User: The target is a bacterial RuvC, an endonuclease that resolves DNA crossover junctions, and the binder is a 63-residue minibinder.

Target sequence: MHILGIDCGLSATGYAILRDGCVASNGIIKTDKDNSLASRINTIYLGIKEIVDREKPDLTVIESLFFGKNLKTLVSLAHARGVILLATHNTRIYEVTPAEVKKAVTGNGRASKQQVRYMVERLLNIPHGISEHIVDACACALWGQWKMKQS

Starting binder: QSFAQFLFYAIFMKDFSKLMKKNEKNGKAADKIKYLLRMFLDYLENAGDDDDDDDDDDKRRRR

Predicted complex (target, then binder):
């Protein structure tokens, strides 16, 4: 079972691929804030599309729309999510709330970011200090693993 | 879910035991033990409401 977890963001999009419960790859797709919006979302699209074509995930898990502090931020997030959904459209897609992810990873839907990070690092045997974007992507992928084991 | 909660407890207990043995042997794990204990105590208290972002004042400033 190949699971793609994604932490959407216009400036930085985190991703993680779980293959049979192990991290096969992870990373961050960064964009340059000085480039046009069209160029930035193209970068995200091509980056995610390349990952999907290479890793061929069965399942994509994306956290639900993240509300920023202002409309400009919310619109920018929506653009990133749109191209990510397009790049992953041939996979089975789940959208999940932060509470659902936290509960799947820690057993507590109100878990702190530190508790989520602790469990992500221990469950997937990754070193302390990785980017929060990658932690969040891994947590989404772990939710997908839990979901598929319930079948 | 209770299985994920059980895993949290089991992993914590294993890590805590390892750190306690290391600290007893050479005294160099005290900071990690304090960190792990604080995280575990917070988990038991279900204090997640206040801690998504320290810059977010909508919940915790109202003490």

Where is the site?

Reply: It spans the target's helical residues K103 to T106 and Q114 to L123, plus the loop between them. Every residue we number above 63 is the target's, and the rest are the binder's. All structures and binding changes here come from computation, with no measurement to confirm them.

User: The first candidate is F12->E, in binder helix 1, where phenylalanine only grazes target Y118. How is the favourability of binding affected?

Reply: It is predicted to go down, and the binder finds no reliable placement. So faint a contact hardly explains that; the ring may support the binder's own fold. The starting design remains the current lead.

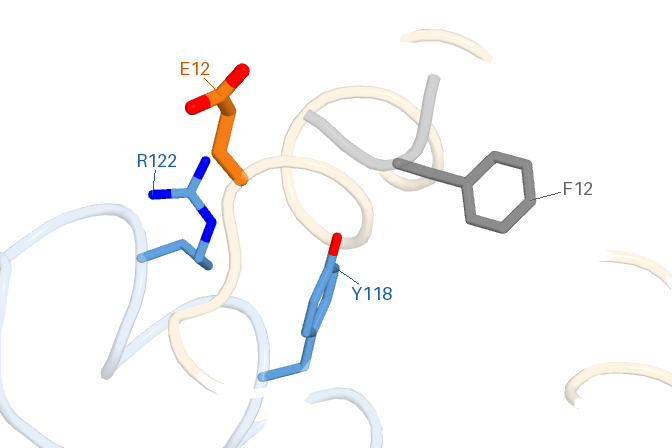
F12->E near Y118 and R122, overlaid on the earlier pose, with the old side chain gray, the new one orange and target residues blue. Throughout, dashed lines are the polar contacts of just the one model drawn; the text follows the consensus of the predictions, so the two can differ.

User: Take Q1->Y + A4->H + Q5->T + M39->H. Q1 hydrogen-bonds to W146, A4 and Q5 skim T106 and G107, and M39 in helix 2 rests against Q115 and Y118. How does the interaction change?

Reply: The predicted interaction is diminished, with no trustworthy binding geometry. Losing methionine's flexible, nonpolar packing could matter, but the edits cannot be judged separately. None is kept.

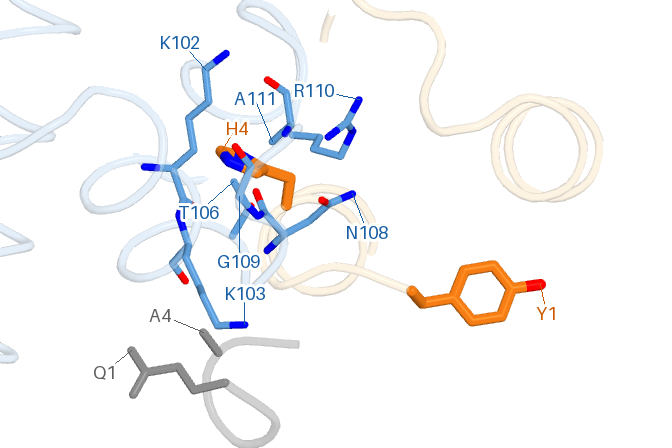
A4->H and Q1->Y overlaid on the earlier pose, near target residues including K103, T106 and N108.

User: In L7->R + Y43->W, the helix 1 leucine brushes M119 and L123, while the helix 2 tyrosine hydrogen-bonds to the T106 backbone and contacts N108 and Q115. Does this retain, exceed or fall short of the current lead's binding?

Reply: It is predicted to exceed it and becomes the current lead. R7 hydrogen-bonds to the backbone of A104 and V105 and lies against L123. W43 keeps the T106 bond and adds a backbone hydrogen bond with N108. As the binder shifts, Q5 bonds to G107, and D49 loses its salt bridge with R110. Arginine plausibly suits exposed carbonyls at a helix end, though either edit could be responsible.

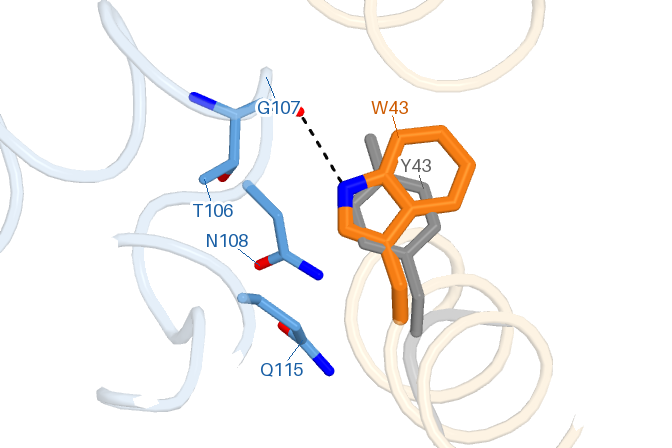
Y43->W beside T106, G107, N108 and Q115.

User: R7->W replaces that arginine, which holds the A104 and V105 backbone. What happens to favourability?

Reply: It goes down in the prediction, so R7 stays. The binder moves, and tryptophan only grazes M119. Its rigid ring probably cannot present a donor where arginine does.

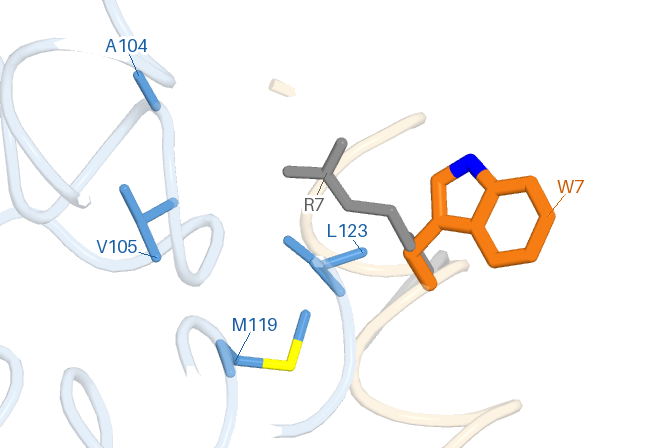
R7->W with A104, V105, M119 and L123.

User: How does R7->I alter the interaction, given that arginine also leans on L123?

Reply: The modelled interaction is diminished, and the edit is dropped. Isoleucine scarcely reaches M119 and L123, and a new contact between F3 and W146 does not compensate. Nonpolar character alone seems a poor substitute for the hydrogen bonds.

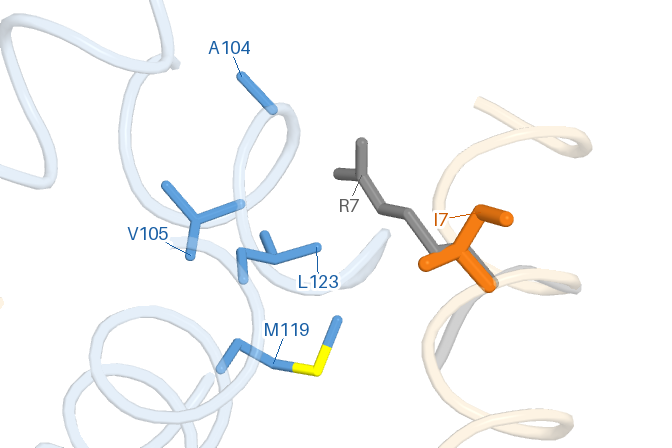
R7->I with A104, V105, M119 and L123.

User: F6->R changes a helix 1 residue with no lasting target contact. How does it compare with the current lead?

Reply: Its predicted binding exceeds the lead's, so R6 is carried forward. Arginine makes no lasting contact either, and Q1 leaves K103 as the binder shifts. The contacts do not explain the gain; perhaps an exposed position prefers a polar residue.

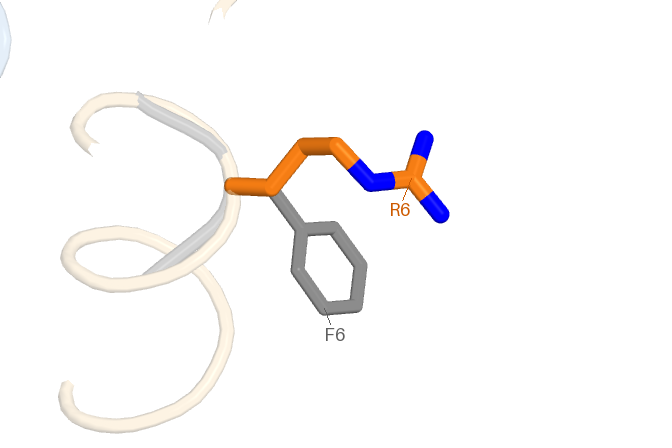
F6->R, with no target residue close enough to be drawn.

User: R63->Q alters the binder's last residue, which brushes target F66. Does favourability change?

Reply: It is essentially unaffected in the model, and the current lead stands. The pose moves and glutamine finds no stable partner, suggesting this tip contributes little.

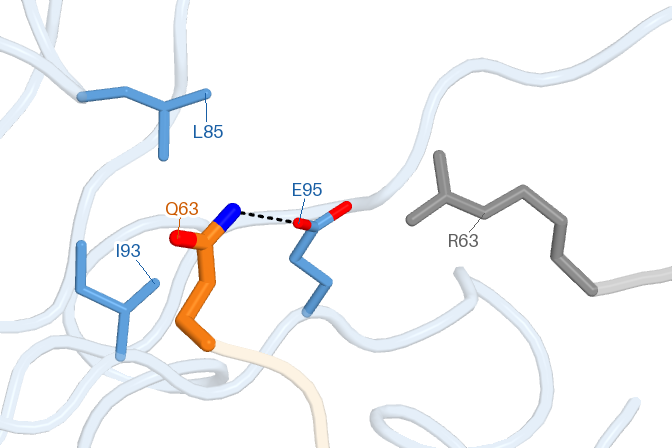
R63->Q with the old binder overlaid on the new pose, near L85, I93 and E95.

User: Consider S2->K + I11->V + M39->H + A47->K. S2 and A47 skim G107 and N108, respectively. I11 nestles among Y118, M119, R122 and L123, and M39 covers Q115 and Y118. What becomes of the interaction?

Reply: It is predicted to be greatly diminished, with no credible placement, so the set is discarded. Shortening I11 and making position 39 polar could both loosen the packing around Y118, but neither is isolated.

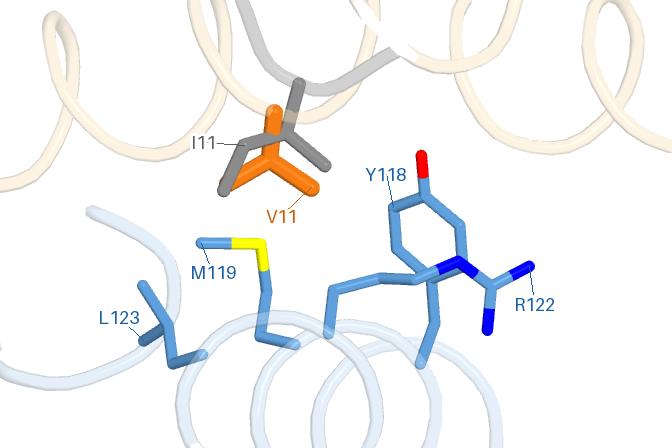
I11->V among Y118, M119, R122 and L123.

User: K14->E reverses a charge in helix 1, where lysine has no regular partner on the target. Where does binding stand?

Reply: It is computed to exceed the current lead's, and this candidate takes over. With a shift in pose, E14 forms a salt bridge with R122. A likely reason is that attraction replaces like charges near that arginine.

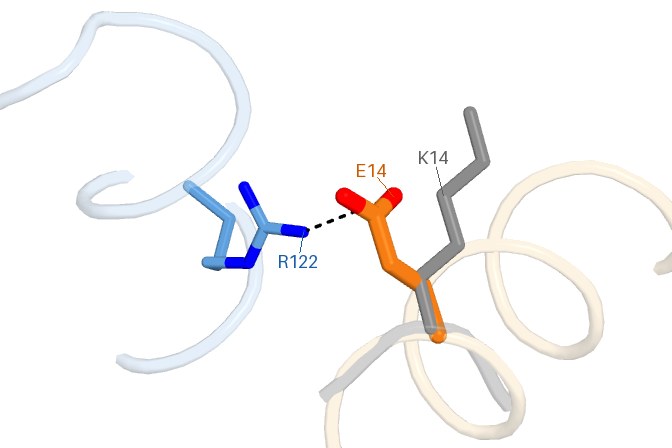
K14->E beside R122.

User: Next is A4->V + L36->K + N46->R + R62->Y. L36 in helix 2 sits against Y118. The others touch lightly: A4 around K103 to G107, N46 at N108 and R110, and R62 at F66. How does favourability respond?

Reply: Predicted favourability drops sharply, and no dependable pose emerges. K36 puts charge at a nonpolar contact and R46 may repel R110, though the blame cannot be divided. The current lead is unchanged.

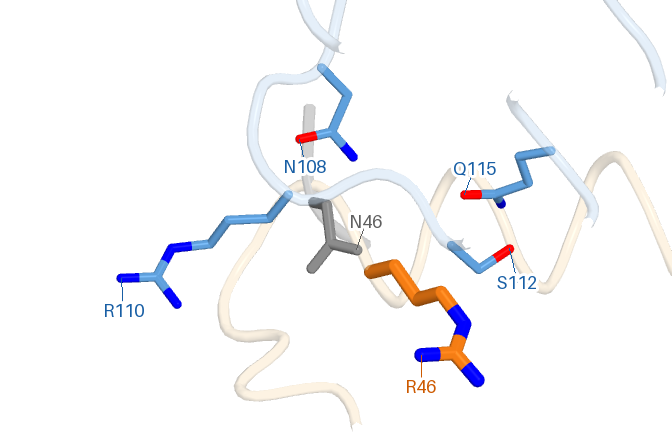
N46->R near N108, R110, S112 and Q115.

User: M39->W enlarges a residue that contacts Q115 and Y118 and has a backbone hydrogen bond with Q115. How is the interaction altered?

Reply: It is greatly diminished in the prediction, with no convincing bound arrangement, so M39 stays. Both candidates containing H39 also lose ground, which fits a space that accommodates a flexible chain better than a ring.

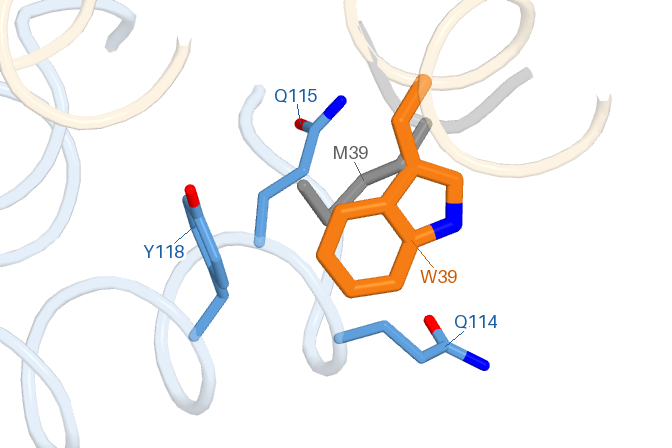
M39->W beside Q114, Q115 and Y118.

User: R7->Q offers another donor in place of the arginine bonded to A104 and V105. Does it retain the current lead's binding?

Reply: It is expected to fall short and is set aside. Glutamine still meets L123 in a shifted pose, but the backbone bonds are gone. Together with tryptophan and isoleucine, this suggests the position needs both reach and donors.

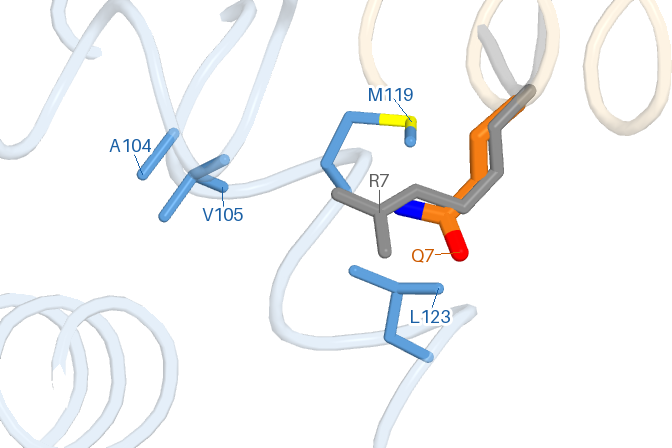
R7->Q with A104, V105, M119 and L123.

User: F12->Y adds a hydroxyl to the ring that skims Y118. What is the effect on favourability?

Reply: Computed favourability goes down steeply, so F12 remains. Tyrosine still only skims Y118, but F8 loses contact with Q115, and I11 loses its backbone hydrogen bond with Y118. As with glutamate, a polar group here may disturb the packing that positions helix 1.

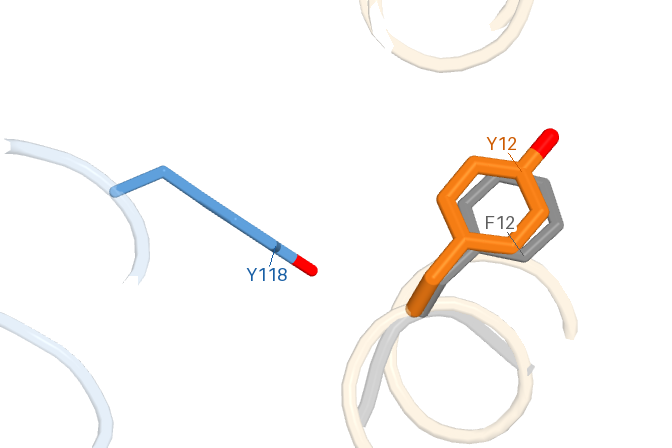
F12->Y beside Y118.

User: A4->D + Q5->G + R7->V + E14->D all fall in helix 1. A4 lies lightly against K103 to G107, Q5 bonds to G107, R7 bonds to A104 and V105, and E14 pairs with R122. How does the interaction fare?

Reply: The model has it greatly diminished and gives no reliable pose, so nothing is kept. Glycine and valine lack side-chain donors, and all the replacements tend to form helices less readily. Several effects may be adding up.

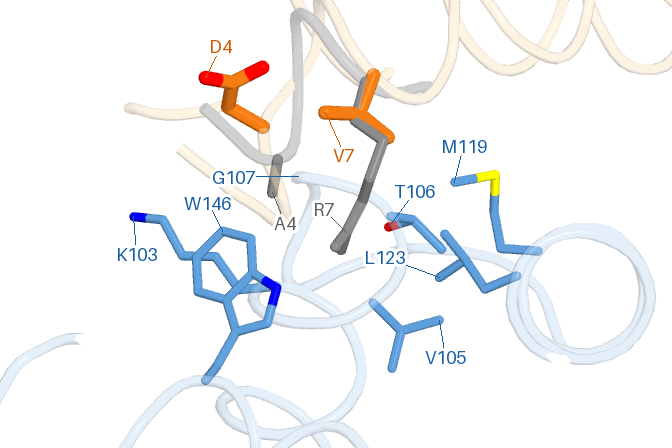
R7->V and A4->D near target residues including K103, V105, T106 and M119.

User: In N46->S + D51->G, the helix 2 asparagine grazes N108 and R110, and the loop aspartate has no persistent contact. Exceed, retain or fall short?

Reply: It roughly retains the predicted binding, without displacing the current lead. S46 only brushes N108, G51 finds no partner, and W43 loses its N108 bond as the binder moves. These edge positions appear tolerant.

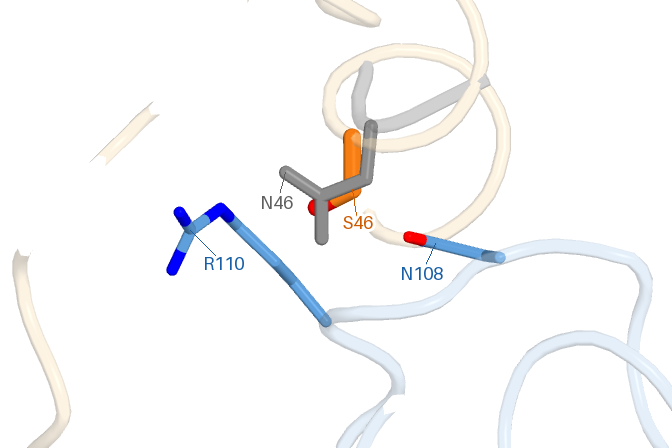
N46->S near N108 and R110.

User: I11->E + R61->K changes the isoleucine set against Y118, M119, R122 and L123, plus a helix 3 arginine with no steady contact. Which way does favourability go?

Reply: Far down, by prediction, and the pair is rejected. E11 gains a salt bridge with R122 but loses Y118, while K61 stays unengaged. In the shifted pose, hydrogen bonds from R7 to V105, M39 to Q115 and W43 to N108 disappear. Charge in a largely nonpolar patch is the likelier cause, although it is not tested alone.

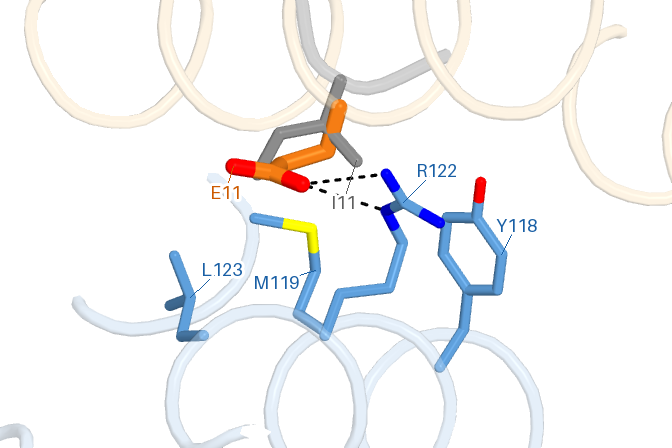
I11->E among Y118, M119, R122 and L123.

User: N46->S + A47->I + D49->E + D50->N reworks the end of helix 2. N46, A47 and D49 make only faint contact around N108 and R110, while D50 rests against N108. How does the interaction change?

Reply: The predicted interaction is enhanced, making this the current lead. S46 hydrogen-bonds to N108, I47 leans on it, and N50 hydrogen-bonds to R110, which E49 merely grazes. R7 gains M119 and Y35 gains Q114, though W43 loses its N108 bond. The group probably fits the loop better; S46 brought no gain alongside G51, so it cannot be credited alone.

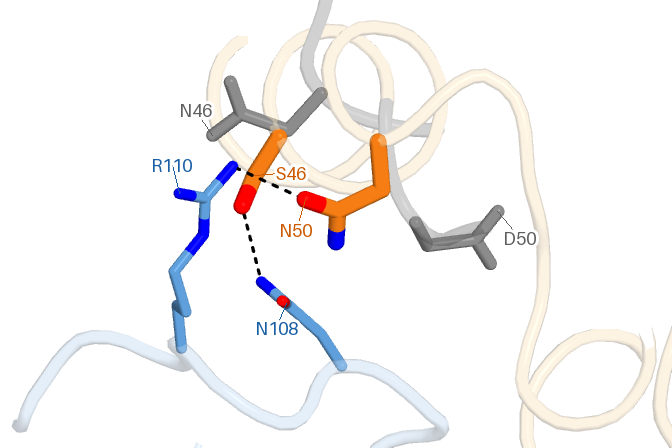
D50->N and N46->S near N108 and R110, with the old binder overlaid on the new pose.

User: Now take F8->L + E14->K + D42->E + N50->M. F8 lies among T106, Q115, Y118 and M119, E14 pairs with R122, D42 brushes Q115, and N50 bonds to R110. How does binding compare?

Reply: It is predicted to fall far short, with no well-defined pose, and the current lead stands. K14 undoes an edit that helped alone, while the smaller L8 and nonpolar M50 may cost packing and a hydrogen bond. Their shares are unknown.

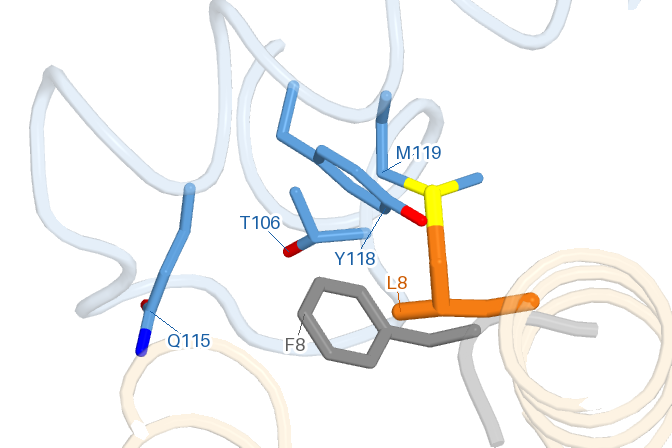
F8->L among T106, Q115, Y118 and M119.

User: Which design is best overall?

Reply: The one carrying F6->R + L7->R + K14->E + Y43->W + N46->S + A47->I + D49->E + D50->N. Its predicted binding is far better than the starting design's, and its interface is modelled with confidence.

Final binder: QSFAQRRFYAIFMEDFSKLMKKNEKNGKAADKIKYLLRMFLDWLESIGENDDDDDDDDKRRRR

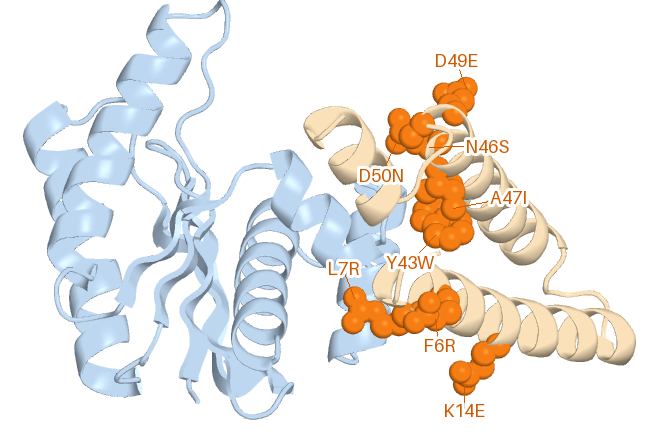
The final complex, with the target pale blue, the binder pale orange and side chains that differ from the start as orange spheres.

User: What does this target want from a binder?

Reply: The predictions favor a nonpolar centre, with binder F8, I11, L36 and M39 gathered around target Y118 and its neighbours Q115 and M119. Around that, they favor arginine at 7 to reach the A104 and V105 backbone, and acidic E14 and D15 facing R122. The target loop is met by Q5 at G107, W43 at T106, and S46, I47 and N50 at N108 and R110, though these are supported only in combination. Away from close contact, phenylalanine is preferred at 12 and arginine at 6.

They disfavor rings at 39, polar groups at 12, lysine at 14, and shorter or nonpolar replacements for R7. Charge at 11 or 36 also looks costly, though that evidence comes from combined edits.